# Side-chain changes in a nanobody against an ASCH domain-containing protein

Target, an ASCH domain-containing protein: MLELGHSGTKLRRELVEAVLRGEKIATAALREDYEPHTDEPMPKPGESFILVGYNDQALGVTTTTAVRVVRAGDVDLQFARDEGEGFETVADWRAAHERFWAGRAITDDTLVVCEWFQLVERY

Starting nanobody (VHH): EVQLVESGGGLVQPGGSLRLSCAASGFTSTYDFSSWVRQAPGKGLEWVADIRDSDSKKYYVDSVKGRFTISRDNAKKSLYLQMNSLRAEDTAVYYCARLYPEKVKNRYKYHRGQGTLVTVSS

Modelled complex:
């Protein structure tokens, strides 16, 4: 199931609704959470993921359209806006992600996987 | 990588039966759901039936309840849809789908096969 925030939280519901409205078309993850640093493959263009609602119902399918790896210090405003979470500045994006990734000690040199996607099916 | 291949479609008269099969290569016991999805000509996708791996709980869309049965055979890595009392409105391409957990974003990778055509017509 596609979960775009912390499980069972108000934030998760808002993020899912933003994807359904077409406002959220991108998401961020830490590069170190993917191969070769772990056993999880990086997402790649053309891969599909299931979008699920608050009660685990399938709500739709997204397809990854692009993936870029950038330094956290190089995240630009367009990506921050594409995350669909209301970030008006890159600083807003950074503050939110430092809180989200608390305990990971991110710096400007930390590598971030920027993944773009498109909602391709709605149920 | 997982490949899903549907079979068992064909032309059948109203009131008839068909059994669809889906074979998976690379299948593991780590998926959470297996599903049948259909697309009628000129329409969007409709989620027809699910089976959850952990407890085999089944879901059916209302239009097929009592007529269709989803089942699986883990030893054969196969998913089935038994379709009885078929109606013209069941005409569609039927796809099987599997949902696999992805741990980084706490989401499911979604795979769908190429589909098998079911035509219900006199």
């Amino acid at each position: 199931m596609l979960e775009l925030g912390h499980s069972g939280t108000k934030l998760r519901r808002e993020l899912v609704e933003a994807v359904l409205r077409g406002e959220k078309i991108a998401t961020a993850a830490l590069r170190e959470d993917y191969e070769p640093h772990t056993d999880e493959p990086m997402p790649k263009p053309g891969e599909s993921f299931i979008l699920v609602g608050y009660n685990d119902q399938a709500l739709g399918v997204t397809t990854t359209t692009a993936v870029r790896v950038v330094r956290a210090g190089d995240v630009d405003l367009q990506f921050a806006r594409d995350e669909g979470e209301g970030f008006e500045t890159v600083a807003d994006w950074r503050a939110a992600h430092e809180r989200f990734w608390a305990g990971r000690a991110i710096t400007d040199d930390t590598l971030v996987v920027c993944e773009w996607f498109q909602l391709v099916e709605r149920y | 990588e997982v490949q899903l291949v549907e079979s068992g479609g064909g032309l059948v008269q109203p009131g008839g039966s068909l059994r669809l099969s889906c074979a998976a290569s690379g299948f593991t016991s780590t998926y959470d759901f297996s599903s049948w999805v259909r697309q009628a000509p000129g329409k969007g996708l409709e989620w027809v039936a699910d089976i959850r791996d952990s407890d085999s709980k089944k879901y059916y869309v209302d239009s097929v309840k009592g007529r269709f049965t989803i089942s699986r055979d883990n030893a054969k890595k196969s998913l089935y849809l038994q379709m009885n009392s078929l109606r013209a409105e069941d005409t569609a391409v039927y796809y099987c789908a599997r949902l696999y957990p992805e741990k980084v974003k706490n989401r499911y990778k979604y795979h769908r096969g190429q589909g098998t055509l079911v035509t219900v017509s006199s």

The nanobody meets the target mainly through CDR3. With numbering sequential along each chain, binder Tyr108 and Tyr110 pair their backbones with the target strand running from Glu47 to Ile50. Binder residues 102 to 104 face an acidic region around target Asp33, Asp39 and Glu40, while the binder's framework residues Leu45 and Trp47 rest against target Tyr123.

All structures and binding outcomes here are computed predictions, not measurements. Each variant is compared with the parent sequence, meaning the best design up to that point.

## 1. p.Glu102Arg

Binder Glu102, in CDR3, lies against target Glu40, placing like charges close together. With arginine here, the variant underperforms the parent sequence in silico by a wide margin. No reliable binding pose emerges, so contacts cannot explain why an apparently complementary charge fares so poorly. The change is dropped.

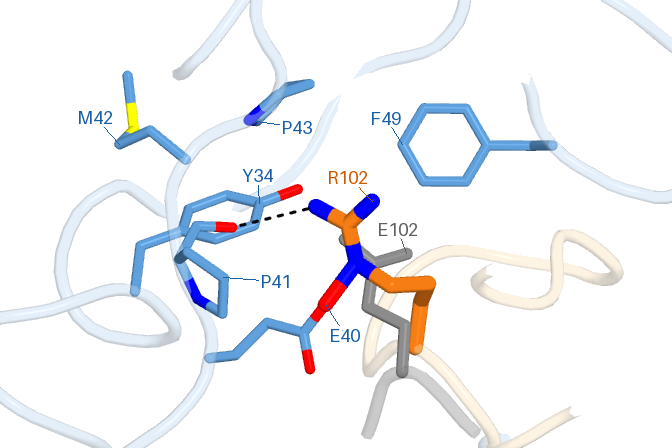
Position 102 in p.Glu102Arg, with the old side chain gray, the new one orange, and target residues including Tyr34, Glu40 and Phe49 blue. These views use one predicted model apiece and draw its polar contacts as dashes; the text goes by what most predictions agree on, which may be fewer bonds.

## 2. p.Lys109Leu

Lys109, in the binder's CDR3, touches target Glu47 and Phe49 and forms a salt bridge with the glutamate. The leucine variant outperforms the parent sequence in silico and replaces it. Leu109 touches the same residues without the salt bridge. Nonpolar contact beside the Phe49 ring may be worth more here than the charge pair.

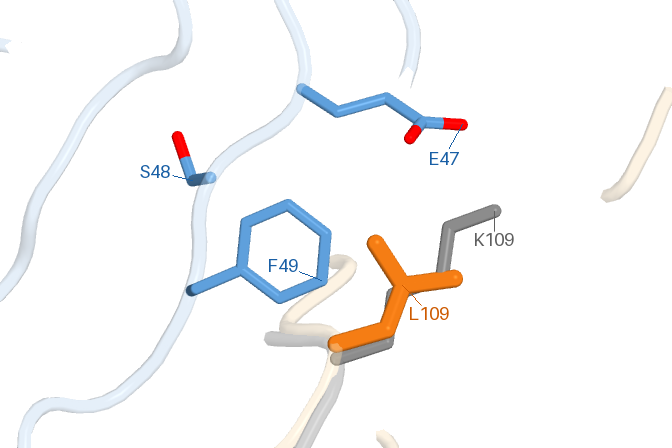
The p.Lys109Leu change beside target Glu47, Ser48 and Phe49.

## 3. p.Tyr110Glu

Binder Tyr110 shares a backbone hydrogen bond with target Ser48 and lies across Ser48, Ile50 and Val61. Glutamate underperforms severely in silico, and the nanobody cannot be placed with confidence. A likely cause is the cost of pressing a charge against the nonpolar Ile50 and Val61. Tyrosine stays.

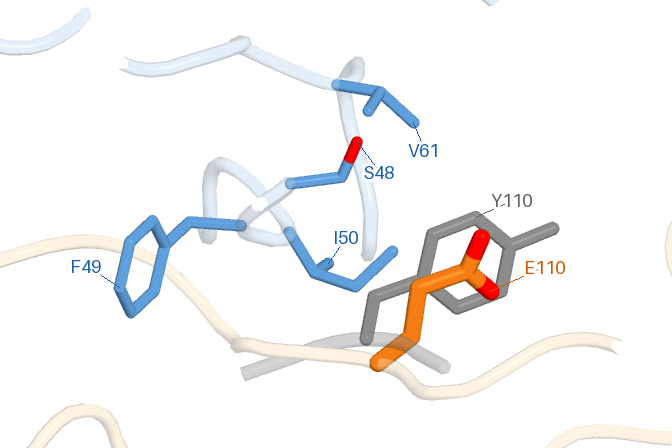
The p.Tyr110Glu change, overlaid on the parent pose, with target Ser48, Phe49, Ile50 and Val61.

## 4. p.Tyr108Trp

In the parent sequence, Tyr108 contacts target Leu4, His6, Ile50 and Val52, hydrogen-bonds to His6, and pairs its backbone with Ile50. In silico, tryptophan underperforms by far and is discarded. Trp108 retains only the backbone bond and contact with Ile50. The larger ring, which lacks the hydroxyl, probably cannot fit against the target's N-terminal loop as tyrosine does.

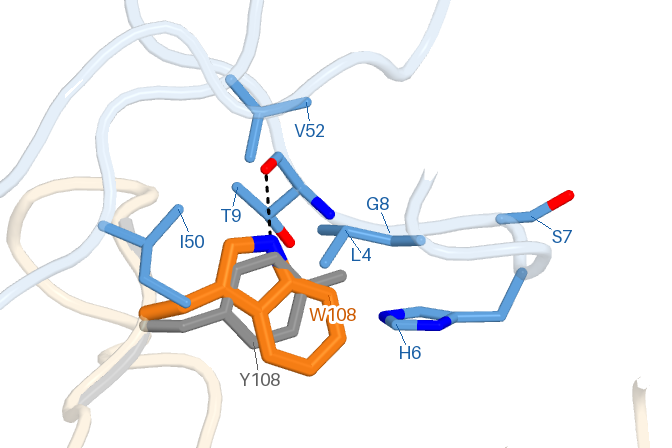
The p.Tyr108Trp change among target residues including Leu4, His6, Ile50 and Val52.

## 5. p.Tyr108Gly

This change removes the binder ring that reaches target Leu4, His6, Ile50 and Val52. The variant greatly underperforms in silico and yields no dependable pose. Glycine could still form backbone hydrogen bonds, so the loss suggests that the side chain matters, through its contacts or by steadying the strand. Tyr108 is retained.

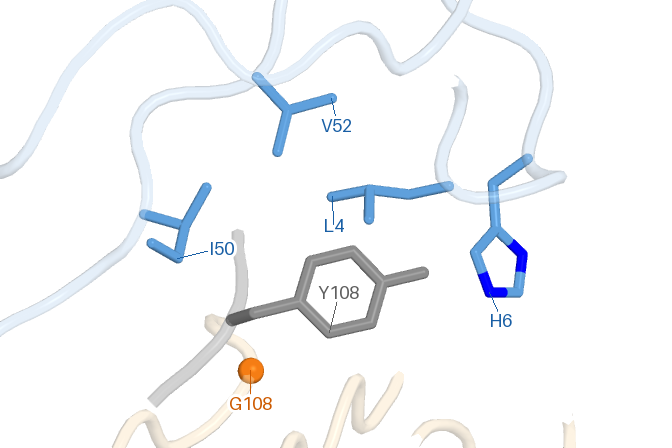
The p.Tyr108Gly change, overlaid on the parent pose, with target Leu4, His6, Ile50 and Val52.

## 6. p.Asn106Gly

Binder Asn106, in CDR3, only grazes target Val52 and Asp56. Glycine underperforms heavily in silico, leaving the binding pose uncertain, and is not kept. Such faint contacts do not explain the loss, though added flexibility may unsettle the loop in this parent sequence.

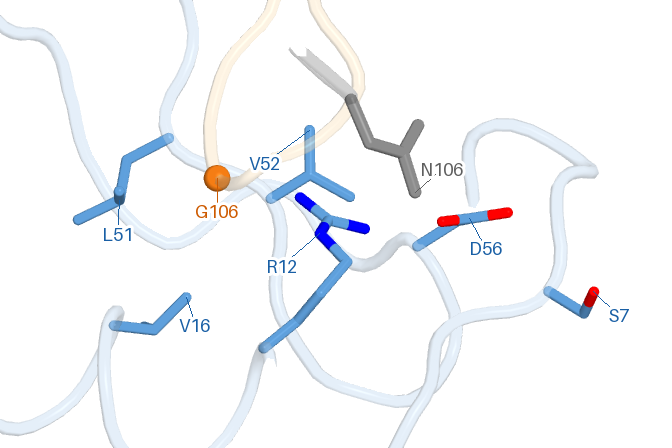
The p.Asn106Gly change, overlaid on the parent pose, near target residues including Val52 and Asp56.

## 7. p.Pro101Tyr

Pro101, early in the binder's CDR3, makes marginal contact with target Glu40. With tyrosine in its place, the variant outperforms in silico and becomes the parent sequence. Tyr101 rests against target His6, and binder Tyr108 gains a hydrogen bond to the backbone of target Leu4. The ring plausibly helps secure the N-terminal loop, although releasing proline's backbone constraint could also contribute.

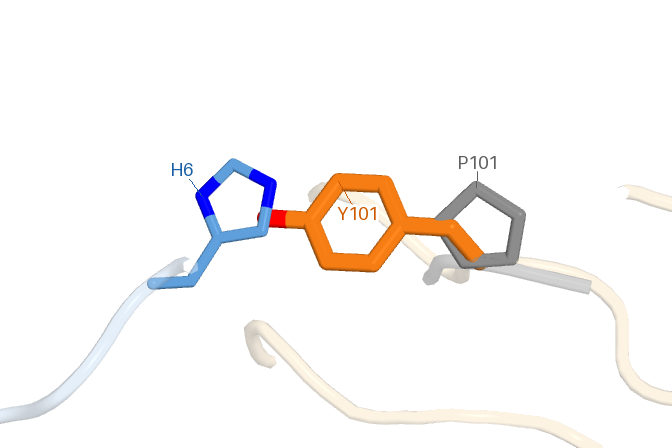
The p.Pro101Tyr change beside target His6.

## 8. p.Tyr110Met

Binder Tyr110 now covers target Ser48, Phe49, Ile50 and Val61, with its backbone bonded to Ser48. Methionine performs about level with the parent sequence in silico and is not adopted. Met110 preserves the backbone bond and the contacts with Ile50 and Val61. Elsewhere, binder Tyr101 reaches target Thr9, while binder Tyr108 loses its bond to Leu4. Taken with the glutamate result, this suggests that position 110 needs hydrophobic bulk but not necessarily a ring.

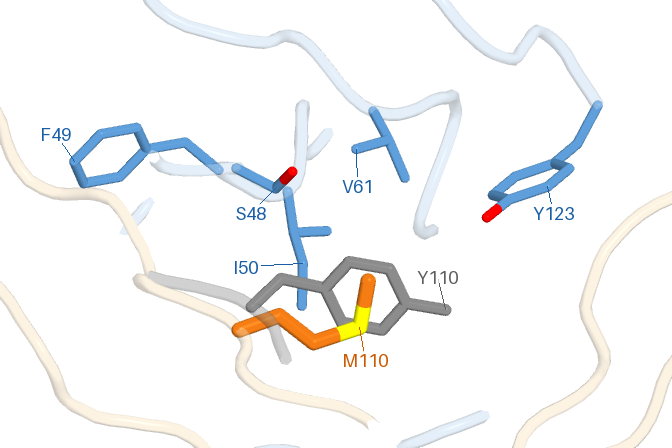
The p.Tyr110Met change with target Ser48, Phe49, Ile50, Val61 and Tyr123.

## 9. p.Lys57Trp

Lys57, in the binder's CDR2, has no consistent contact with the target. Tryptophan makes little difference in silico, so lysine remains. Trp57 also finds no lasting partner, although binder Tyr100 gains a hydrogen bond to target Glu40. A large hydrophobic side chain presumably adds little without a surface to cover.

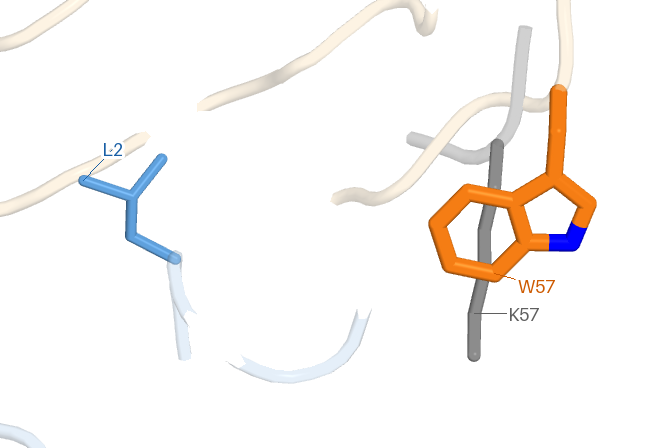
The p.Lys57Trp change with target Leu2.

## 10. p.Glu102Arg

Binder Glu102 still sits against the like-charged target Glu40 and now also touches Phe49. On this parent sequence, arginine outperforms in silico and is carried forward. Arg102 lies along target Glu40 and Pro41, and the backbone of binder Val104 gains a hydrogen bond to Glu40.

Relief of charge repulsion is a plausible benefit, but it cannot be the whole explanation, since the same change fares badly in variant 1. Leu109 and Tyr101 have arrived in between, and one or both may hold the loop well enough for arginine to help.

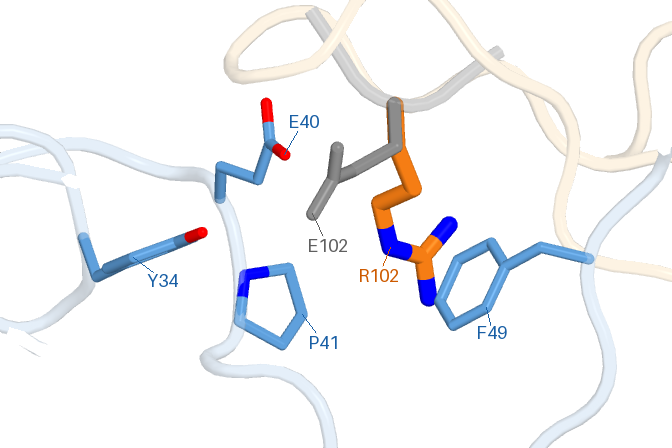
The p.Glu102Arg change with target Tyr34, Glu40, Pro41 and Phe49.

## 11. p.Asn106Gly

In the current parent sequence, Asn106 just brushes target His6. The glycine variant roughly matches it in silico and is not taken forward. Gly106 lightly touches target Thr9 and Val52, and binder Tyr108 gains contact with Val52. The contrast with variant 6 suggests that a loop carrying Tyr101 and Arg102 tolerates extra flexibility better.

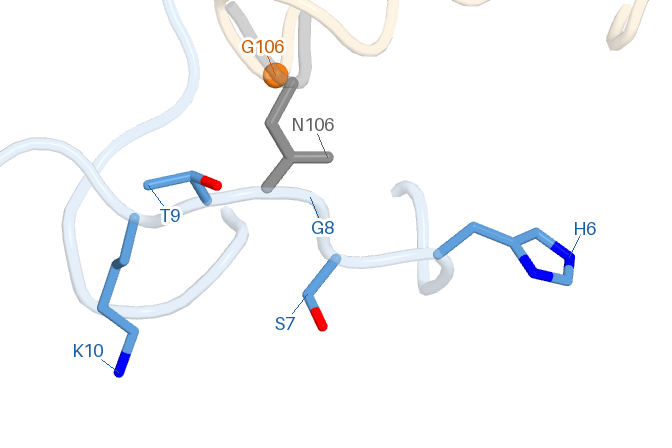
The p.Asn106Gly change near target His6 through Lys10.

## 12. p.Lys103Asn

Binder Lys103, in CDR3, hydrogen-bonds through its backbone to target Glu40. Asparagine underperforms sharply in silico, with no trustworthy pose, and lysine stays. A backbone bond alone does not explain this sensitivity. Lys103 pairs with target Asp39 in the starting design, so a long, positive side chain may be important near this acidic loop.

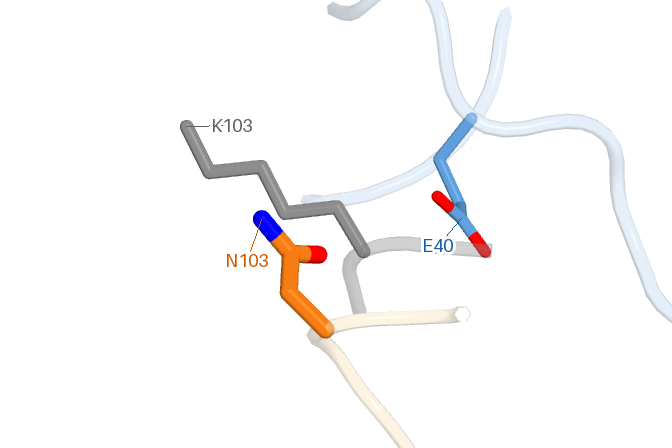
The p.Lys103Asn change beside target Glu40.

## 13. p.Ser29Glu

Ser29, in the binder's CDR1, makes no persistent target contact. In silico, the glutamate variant is on a par with the parent sequence, which stands. Glu29 likewise stays clear of the target, probably too far away for its charge to matter.

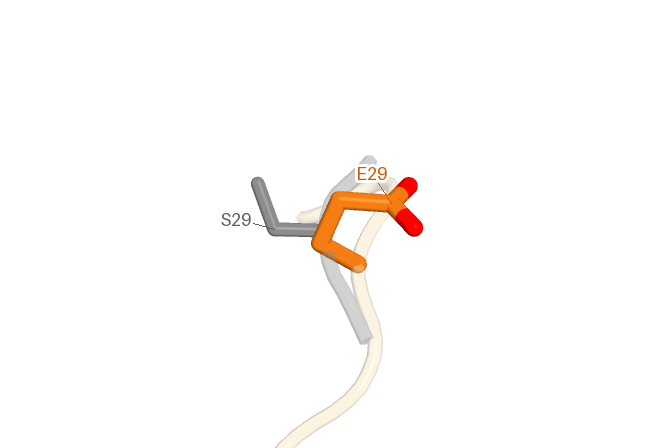
The p.Ser29Glu change, with no target residue near enough to be drawn.

## 14. p.Lys105Glu

Binder Lys105, in CDR3, rests on target Thr27 and hydrogen-bonds to both Thr27 and the backbone of Ala28. The charge reversal underperforms in silico and is rejected. Glu105 loses those contacts and sits near the like-charged target Glu115, while binder Val104 loses its backbone bond to Glu40. Exchanging a hydrogen-bond donor for a repelled carboxylate likely accounts for the decline.

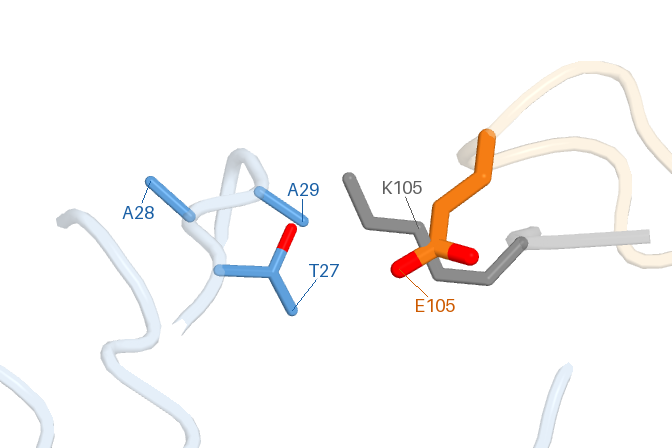
The p.Lys105Glu change with target Thr27, Ala28 and Ala29.

## 15. p.Lys103Arg

Here arginine replaces binder Lys103, whose backbone bonds to target Glu40. The result is essentially a tie in silico, and the parent sequence keeps lysine. Arg103 preserves the backbone bond and adds a salt bridge to target Asp39. Together with the asparagine result, this suggests that either long, basic side chain serves.

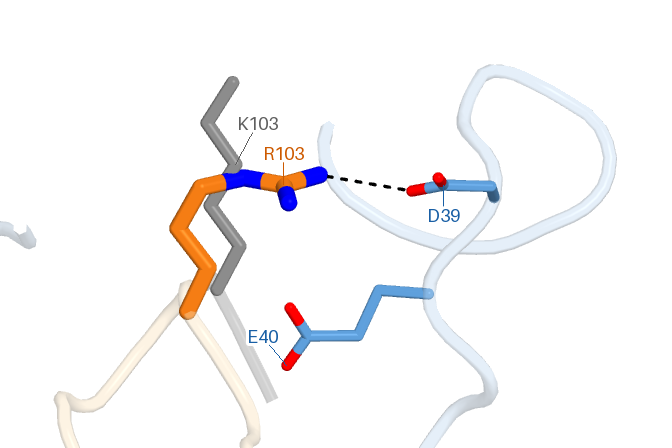
The p.Lys103Arg change beside target Asp39 and Glu40.

## 16. p.Asn106Thr

Binder Asn106, with its glancing contact to target His6, becomes threonine. This variant underperforms the parent sequence in silico and is set aside. Thr106 contacts target Thr9, binder Trp47 reaches target Ala58, and binder Lys103 forms a salt bridge with Asp39. These gains do not explain the decline. Threonine's branched side chain may disfavor a loop shape that asparagine and, in this background, glycine can adopt.

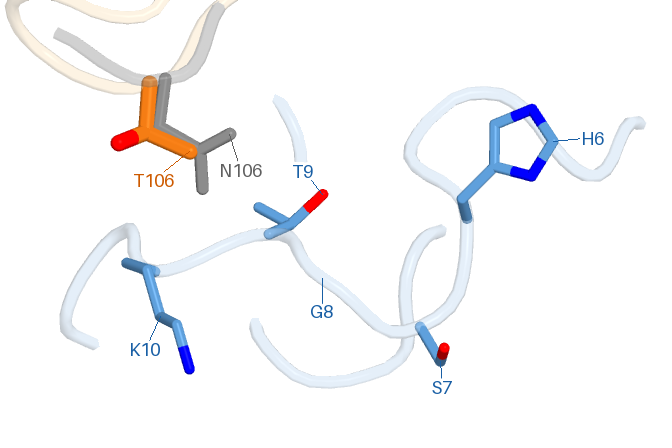
The p.Asn106Thr change near target His6 through Lys10.

## The resulting design

The best design overall carries p.Pro101Tyr, p.Glu102Arg and p.Lys109Leu. It far outperforms the starting nanobody in silico, and its interface is predicted with confidence.

Final sequence: EVQLVESGGGLVQPGGSLRLSCAASGFTSTYDFSSWVRQAPGKGLEWVADIRDSDSKKYYVDSVKGRFTISRDNAKKSLYLQMNSLRAEDTAVYYCARLYYRKVKNRYLYHRGQGTLVTVSS

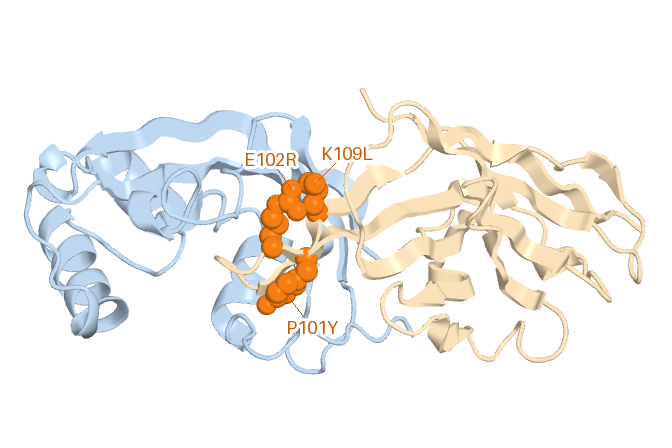
The whole final complex, with the target pale blue, the binder pale orange, and side chains that differ from the start as orange spheres.

## What this target wants from a binder

The predictions favor a CDR3 that pairs its backbone with target Ser48 and Ile50 and covers the nearby hydrophobic surface. On the binder, that means tyrosine at 108, leucine over lysine at 109, and tyrosine or methionine at 110, with Tyr101 reaching target His6.

Toward the acidic loop, they favor lysine or arginine at binder position 103, and arginine at 102 in the background carrying Tyr101 and Leu109. Binder Lys105 supplies hydrogen bonds to target Thr27 and Ala28. The modelled interface also includes untested binder residues: Val104 against target Tyr34, Leu45 and Trp47 against Tyr123, and Arg107 and Arg112 in salt bridges with Glu115 and Glu121, respectively.

The predictions disfavor glutamate at binder positions 105 and 110, tryptophan or glycine at 108, asparagine at 103, and threonine at 106. Glycine at 106 is at best neutral, and the changes tried at the noncontacting positions 29 and 57 bring no predicted gain.